# Mutating a minibinder against a Microbacteriaceae thioredoxin domain-containing protein

The target was a thioredoxin domain-containing protein from Microbacteriaceae, possibly a single domain of it.

Target sequence: MTVGRFLGTRPERGVPMSDPALVPGAALADAKVTTSDGRIVALSELLGGNPAVIHFMRTATCSACMAHGKVLGKLAEQGRLGTARVVFLTAGGAADAAQVEKVLTPPVAVAAVGADHSAFGLKRSGQFQQSATIVVDSDMVVRQATLAAMPHKSFDRVATIAAIDGMAAA

Starting binder: NELFRDLLEYIRIQGGLLKDAPADNIFFQGFKRNVREFYKIFSPAEKERIRNTLRATLGEKRYREEFENFLDQ

Predicted structure:
């Protein structure tokens, strides 16, 4: 970053300084989520003190996100994710979480986040809700993140598994 | 940074998987809305390529029924 040198930089939307809250080393906010039965709980309650792979769905009707969830569910069943929980977070409320649960079943957990993912630091850029898949450790610190505007690009299986393996070796 | 190319790829992959889904299928409707959301920001030439990719993926009949009057709403 060229600080202070280029005075023409405006602080408005055009500011090049990104704020990627979901980067390795960042603490994931322990914001509240809504389960399909209407319970409002902190995300940490769903994680139960375990590492996690968390997918931030573009929408509850996102077929690409469902495909990611099917892959992650299978990896969890195969023991490839160690003790990590798999959590899918959708925009909306309990009904949206319930709709996702029709497709994504245990070991994949589902909850809803309200209007958007901003409480977790995944911003909505005007008309576009980004989606992401992240790996967090047991302290909810991000170890790996894949973010994308197009949801078929928001999960990297190789990077996800490498991050899980890296935590287990430590 | 290849949002346009990613959108065309998205149409081919997800559109191909959903091409035989009923019109009221929630994932097909989600696919339609997602394509429209991105379609709106592209140039006329890019919009033409998006429309052609939808036709190639879904077929002319399905495109006319589901997208022709939807994309500009």

All structures, and all judgments of whether a mutation strengthened, weakened or preserved binding, were computed rather than measured.

## Beside target R58 and S63

Round 1 made E37N in binder helix 2, where the glutamate formed a salt bridge with target R58 and lay against F128. Engagement with the target was predicted to be preserved, and the starting design remained the current lead. The shorter, neutral asparagine only grazed target Q127 and F128, suggesting that the salt bridge contributed little.

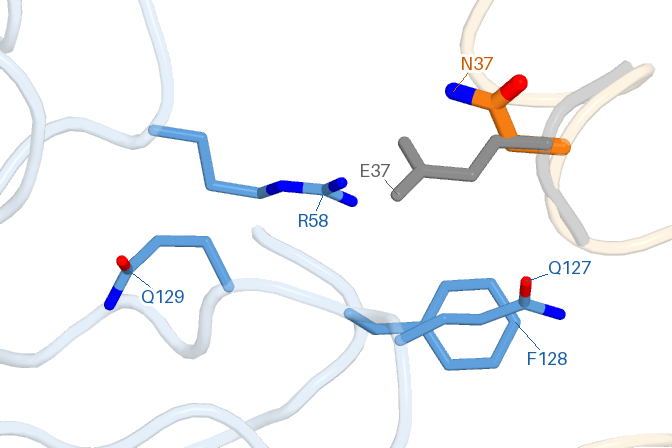
E37N near target R58, Q127, F128 and Q129, with the old side chain in gray, the new one in orange and target residues in blue. Only one of the repeated predictions is pictured each time, with dashes for its possible hydrogen bonds; the text follows the consensus of the predictions, so the two can differ.

Round 2 made L18A in helix 1, replacing a leucine that just brushed target S63. Expected binding was far weaker than the current lead's, and the mutation was dropped. Alanine made no lasting contact with the target. So faint a lost contact did not explain the result; the leucine may have supported the binder's own fold.

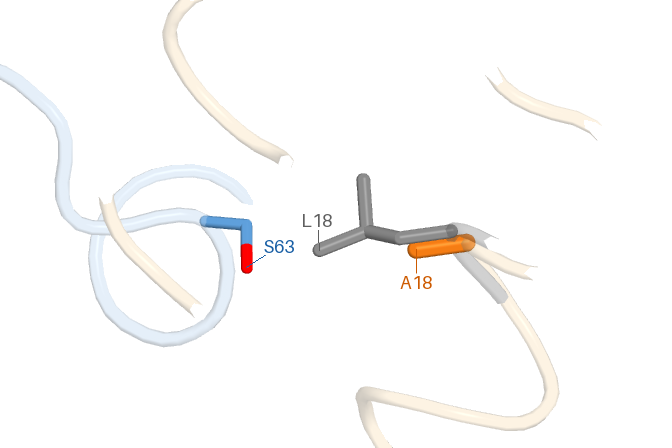
L18A beside target S63.

## Along target M150 to K153

Round 3 made Y10R in helix 1, where the tyrosine rested on target M150, P151 and H152. Predicted affinity sank far below the current lead's, and tyrosine was kept. The variant could not be placed reliably on the target. A flexible, charged side chain was probably a poor substitute for a flat ring on this largely nonpolar patch.

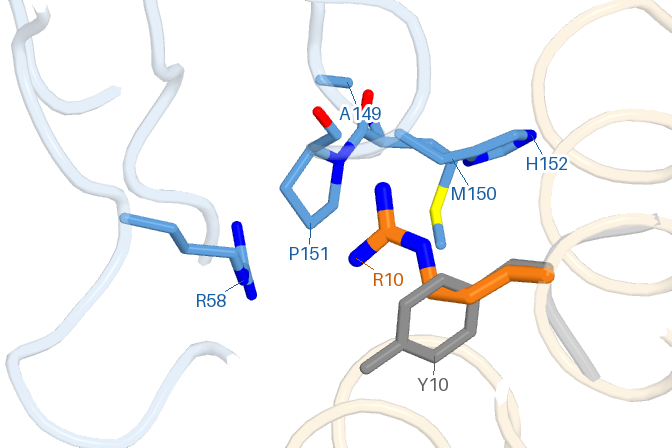
Y10R, laid onto the earlier design's pose, with target R58, A149, M150, P151 and H152.

Round 4 combined E9Y and I26S. Binder E9, in helix 1, lay against target H152, hydrogen-bonded to it and formed a salt bridge with K153, while I26, in helix 2, contacted target T61 and Q99. The variant was modelled as a far weaker binder and was discarded. No dependable binding pose emerged. Losing the charge pair or shrinking the nonpolar side chain could each have mattered, but the effects could not be separated.

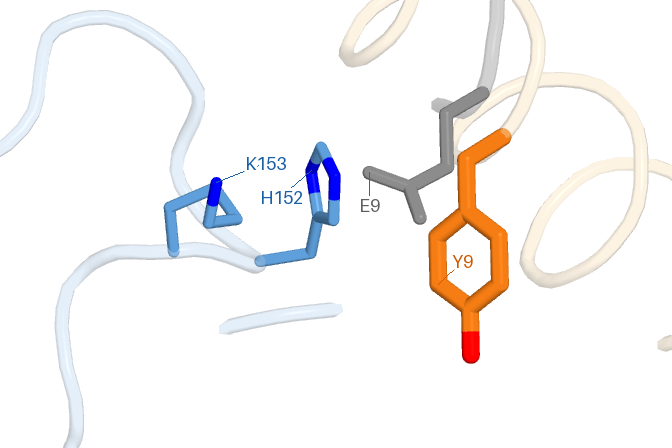
E9Y with target H152 and K153.

Round 5 made L3P near the start of helix 1, where the leucine sat against target M150. Engagement was predicted to be severely impaired, so leucine stayed. Proline held no stable target contact, and binder F38 also lost touch with target A149. Proline offers less nonpolar reach and lacks a backbone NH, so it may have both uncovered the methionine and distorted the helix.

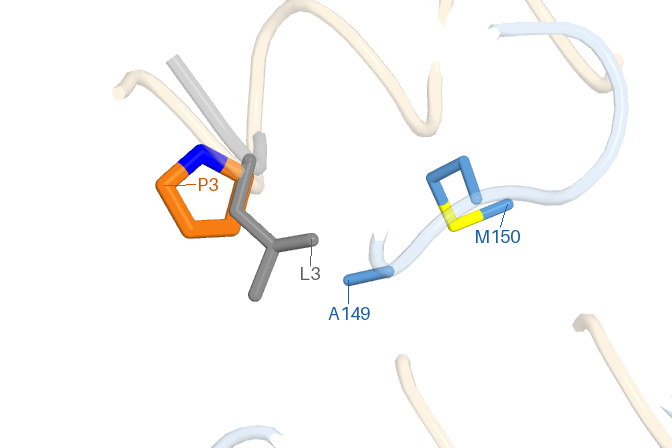
L3P with target A149 and M150.

## Between target F128 and M150

Round 6 made F38L in helix 2, where the phenylalanine touched target R58, F128, A149 and M150. Binding was expected to be weaker than the current lead's, and the mutation was not kept. Leucine still reached F128 and M150 but no longer R58 or A149, so it probably filled the site less completely than the ring had.

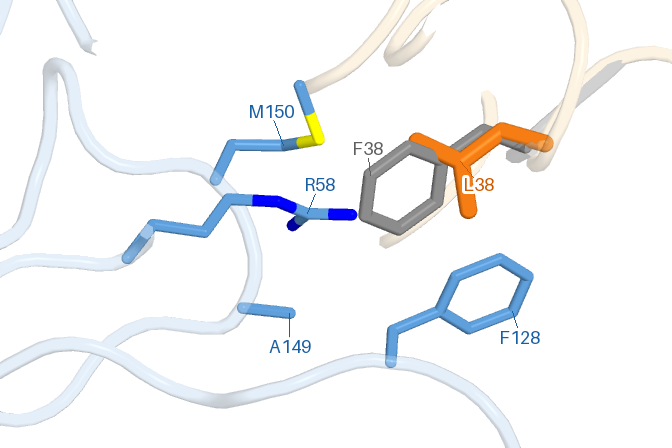
F38L among target R58, F128, A149 and M150.

Round 7 made F38Y, adding a hydroxyl to that same ring. Computed affinity fell below the current lead's, and phenylalanine remained. Tyrosine contacted target R58, F128 and M150 and gained hydrogen bonds to R58 and the backbone of A149. These may not have repaid the cost of taking the hydroxyl out of water. Together with the leucine result, this suggested a site suited to a wholly nonpolar ring.

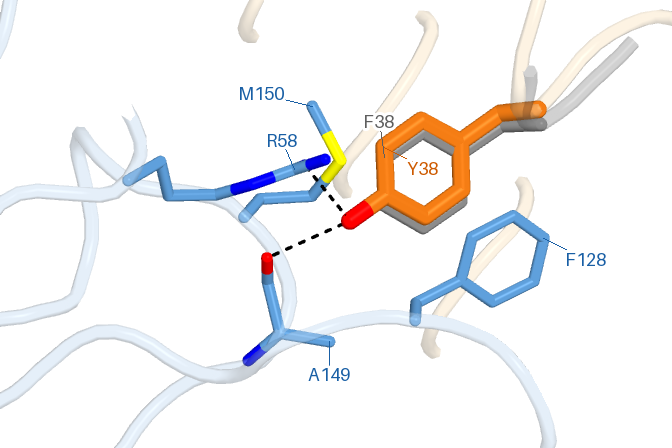
F38Y among target R58, F128, A149 and M150.

## The aromatic contacts at target P151 and M66

Round 8 paired Y10M with F27Y. Binder Y10 covered target M150, P151 and H152, and F27, in helix 2, nestled against target T61, S63, M66 and V103. The variant was predicted to be a weaker binder, and the current lead was unchanged. Both new side chains kept their predecessors' partners, so the contacts neither explained the decline nor showed which mutation caused it.

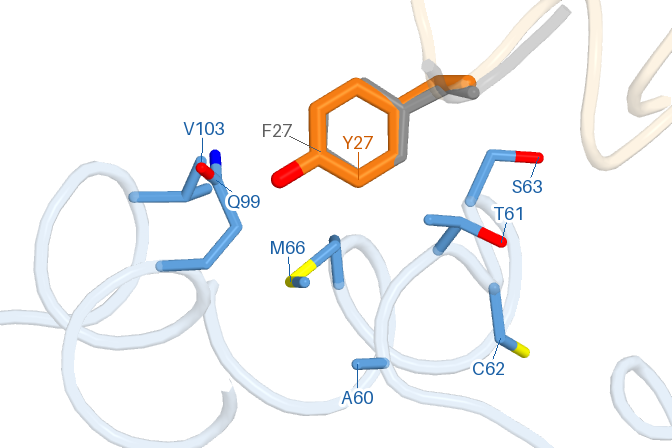
F27Y with target T61, S63, M66, V103 and their neighbors.

Round 9 made Y10Q, again replacing the ring that lay over target M150, P151 and H152. Modelled engagement was greatly impaired, and the mutation was dropped. As with arginine, the binder's position on the target became uncertain. Both results pointed to a need for a broad, mostly nonpolar side chain, and an aromatic ring is well suited to lie against proline and histidine.

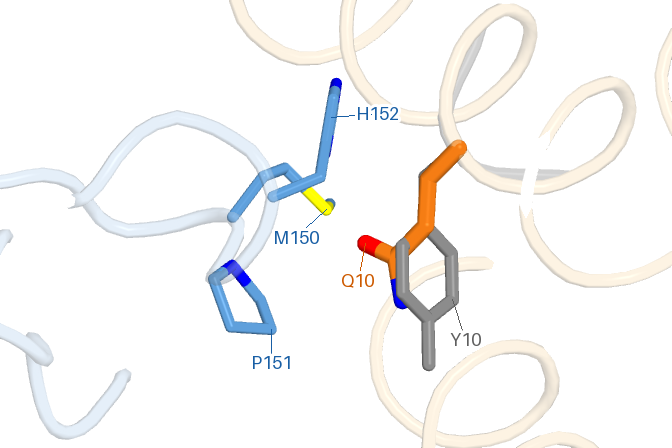
Y10Q with target M150, P151 and H152.

Round 10 paired E2R with F27Y. Binder E2, in helix 1, had no persistent target contact, while F27 touched target T61, S63, M66 and V103. Expected binding was stronger, and this variant became the current lead, carrying both mutations forward.

R2 also stayed clear of the target, and Y27 contacted T61, S63 and M66, though not V103 in this model. The hydroxyl may have suited the partly polar surroundings, or the charge reversal may have acted indirectly, but neither mutation could be credited alone. The result did make Y10M the likelier cause of the decline in round 8.

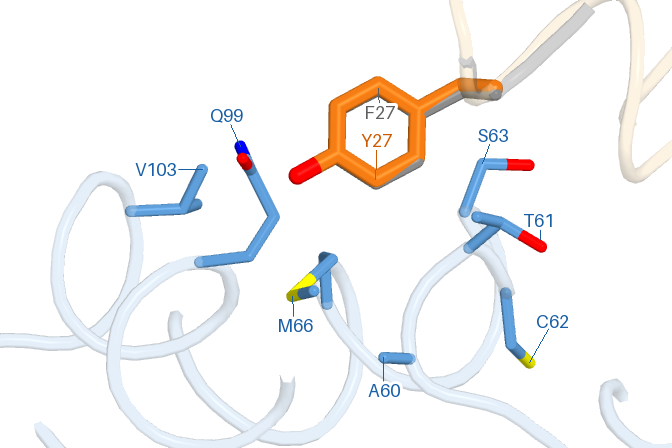
F27Y with target T61, S63, M66, V103 and their neighbors.

Round 11 combined I13M with the reversion Y27F. Binder I13, in helix 1, skimmed target H152, and Y27 lay against target T61, S63 and M66. Predicted affinity dropped below the current lead's, and neither mutation was retained. M13 likewise only skimmed H152, while F27 kept the tyrosine's partners and added V103. The contacts offered no explanation. A preference for tyrosine at position 27 was plausible, but I13M could also have been responsible.

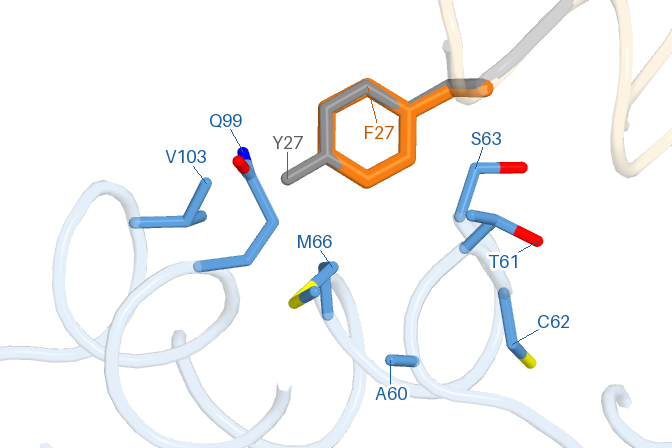
Y27F with target T61, S63, M66, V103 and their neighbors.

Round 12 made Y27L alone, removing the ring that met target T61, S63 and M66. The variant was computed to be a far weaker binder, so tyrosine stayed. Leucine touched the same residues, but probably could not match the broad, flat surface that tyrosine or phenylalanine presented to them.

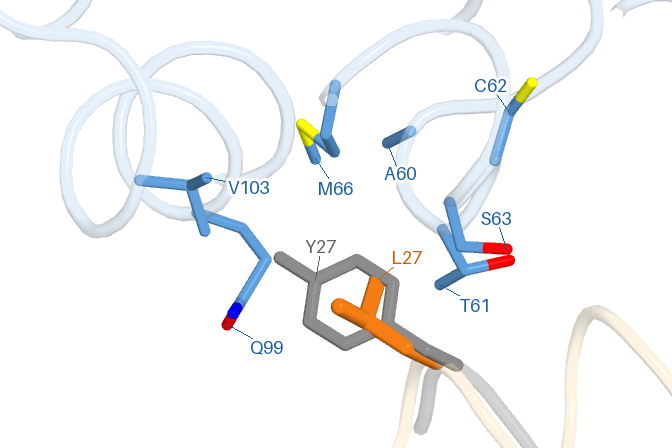
Y27L with target T61, S63, M66, V103 and their neighbors.

## Contacts with target M150, A64 and Q99

Round 13 made L7M in helix 1, where the leucine leaned on target M150. Engagement was predicted to be about the same, and the current lead was retained. Methionine maintained the contact, suggesting that either nonpolar side chain of this size could serve.

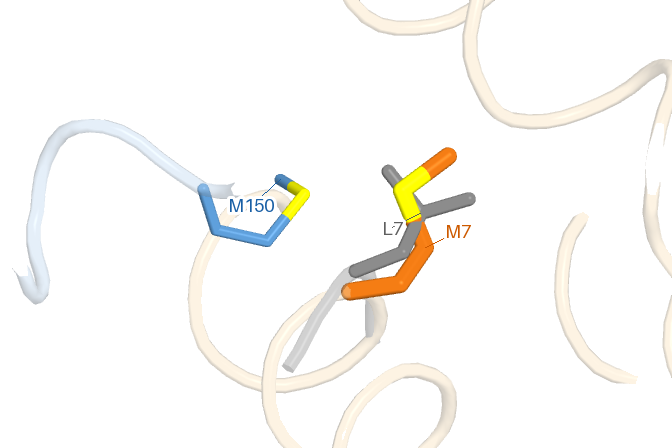
L7M beside target M150.

Round 14 combined L3K and Q14M, both in helix 1. Binder L3 contacted target M150, while Q14 lay against target A64 and hydrogen-bonded to its backbone and to S63. Expected binding was much weaker than the current lead's, and both mutations were discarded. K3 left M150 and only brushed target S125; M14 touched S63 and A64 without the hydrogen bonds. Lost nonpolar contact, lost polar pairing or both could have accounted for the decline.

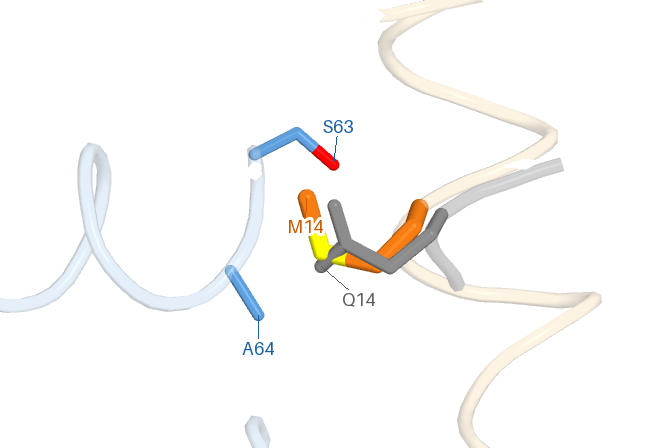
Q14M with target S63 and A64.

Round 15 made I26P in helix 2, where the isoleucine rested against target T61 and Q99. Modelled affinity fell below the current lead's, and isoleucine was kept. Proline made only glancing contact with those residues. Its compact ring probably lacked the necessary reach, and it may also have altered the local backbone.

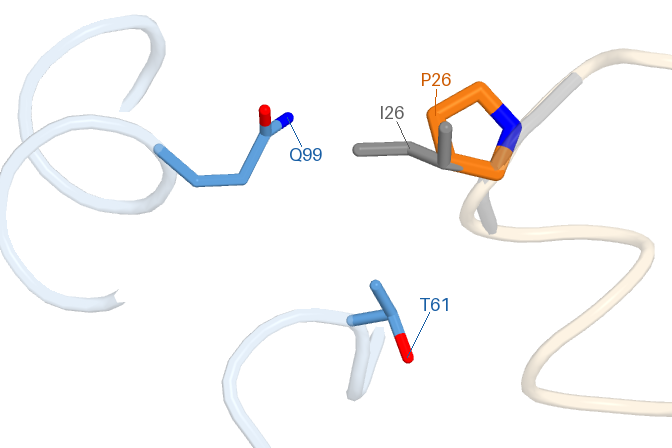
I26P with target T61 and Q99.

## Polar contacts with target R58, H152 and S63

Round 16 made N34L in helix 2, replacing an asparagine that hydrogen-bonded to target R58. The variant was predicted to be a stronger binder and became the current lead. Leucine gave up the hydrogen bond but settled against target R58, M150 and P151, while binder F38 lost its contact with R58. Extending the nonpolar contact around M150 and P151 was probably worth more than the hydrogen bond, and the hydrocarbon stem of arginine can also accommodate a leucine.

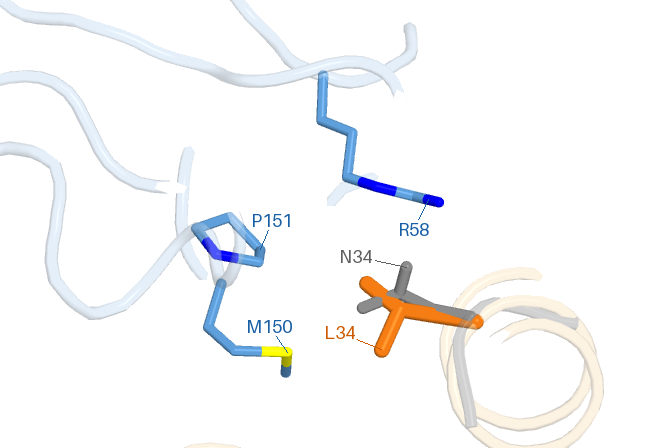
N34L with target R58, M150 and P151.

Round 17 made E9Q, neutralizing the glutamate that formed a salt bridge with target K153 and both touched and hydrogen-bonded to H152. Computed engagement was essentially preserved, and the current lead did not change. Glutamine kept the interactions with H152 but lost the salt bridge, which therefore appeared dispensable. This suggested that charge loss alone had not caused the steep decline in round 4.

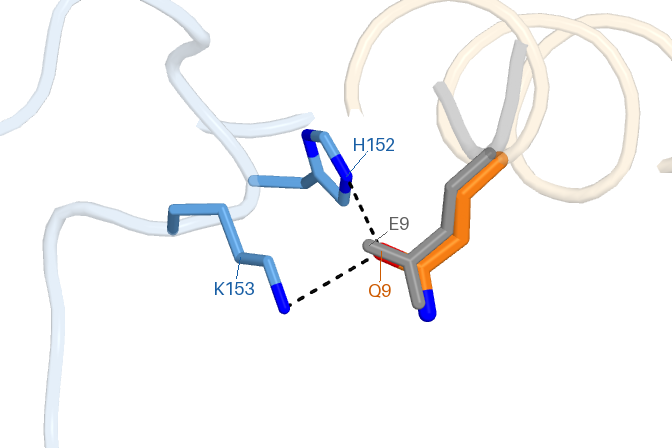
E9Q with target H152 and K153.

Round 18 made Q14E, where the glutamine contacted target A64 and hydrogen-bonded to S63 and the A64 backbone. Expected binding was on par with the current lead's, and the mutation was not adopted. Glutamate kept the S63 hydrogen bond and the A64 contact. The backbone bond disappeared, as did a contact between binder Y27 and target V103 that was present in the current lead's model. Neither seemed essential.

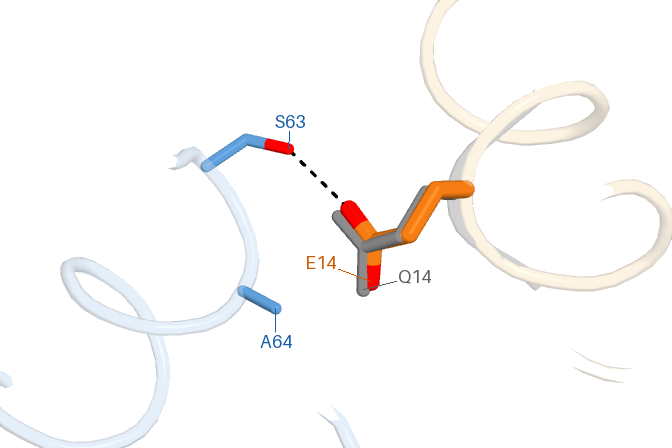
Q14E with target S63 and A64.

## What the target wants from a binder

The best design came from round 16 and carried E2R, F27Y and N34L. It was predicted to bind far more strongly than the starting design, with a confidently modelled interface that also included a hydrogen bond from binder R33 to target T61.

Final binder: NRLFRDLLEYIRIQGGLLKDAPADNIYFQGFKRLVREFYKIFSPAEKERIRNTLRATLGEKRYREEFENFLDQ

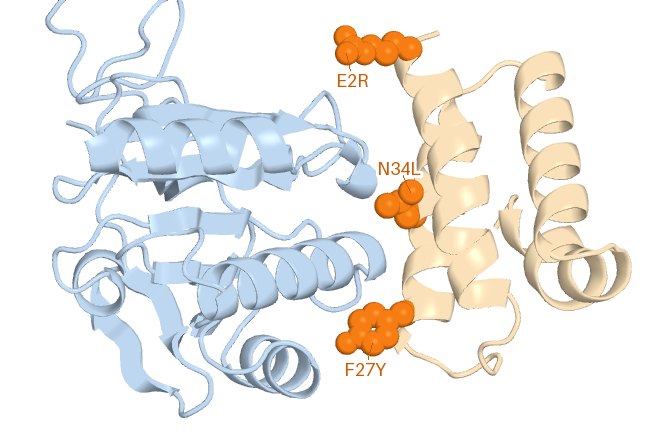
The final complex, with the target in pale blue, the binder in pale orange and side chains that differ from the start as orange spheres.

The predictions favored nonpolar coverage of target M150 and its neighbors. On the binder, this meant leucine at position 3, leucine or methionine at 7, tyrosine at 10, leucine rather than asparagine at 34, and phenylalanine at 38. At the patch around target T61, S63 and M66, they favored isoleucine at binder position 26 and an aromatic ring at 27. Tyrosine there was adopted together with R2, so its advantage over phenylalanine remained uncertain.

The salt bridges from binder positions 9 and 37 appeared individually optional, with glutamine and asparagine, respectively, serving about as well. Position 14 accepted glutamine or glutamate, both of which hydrogen-bonded to target S63.

The predictions argued against arginine or glutamine at binder position 10, leucine at 27, leucine or tyrosine at 38, and proline at 3 or 26. They also disfavored trimming binder L18 to alanine, although that leucine hardly met the target.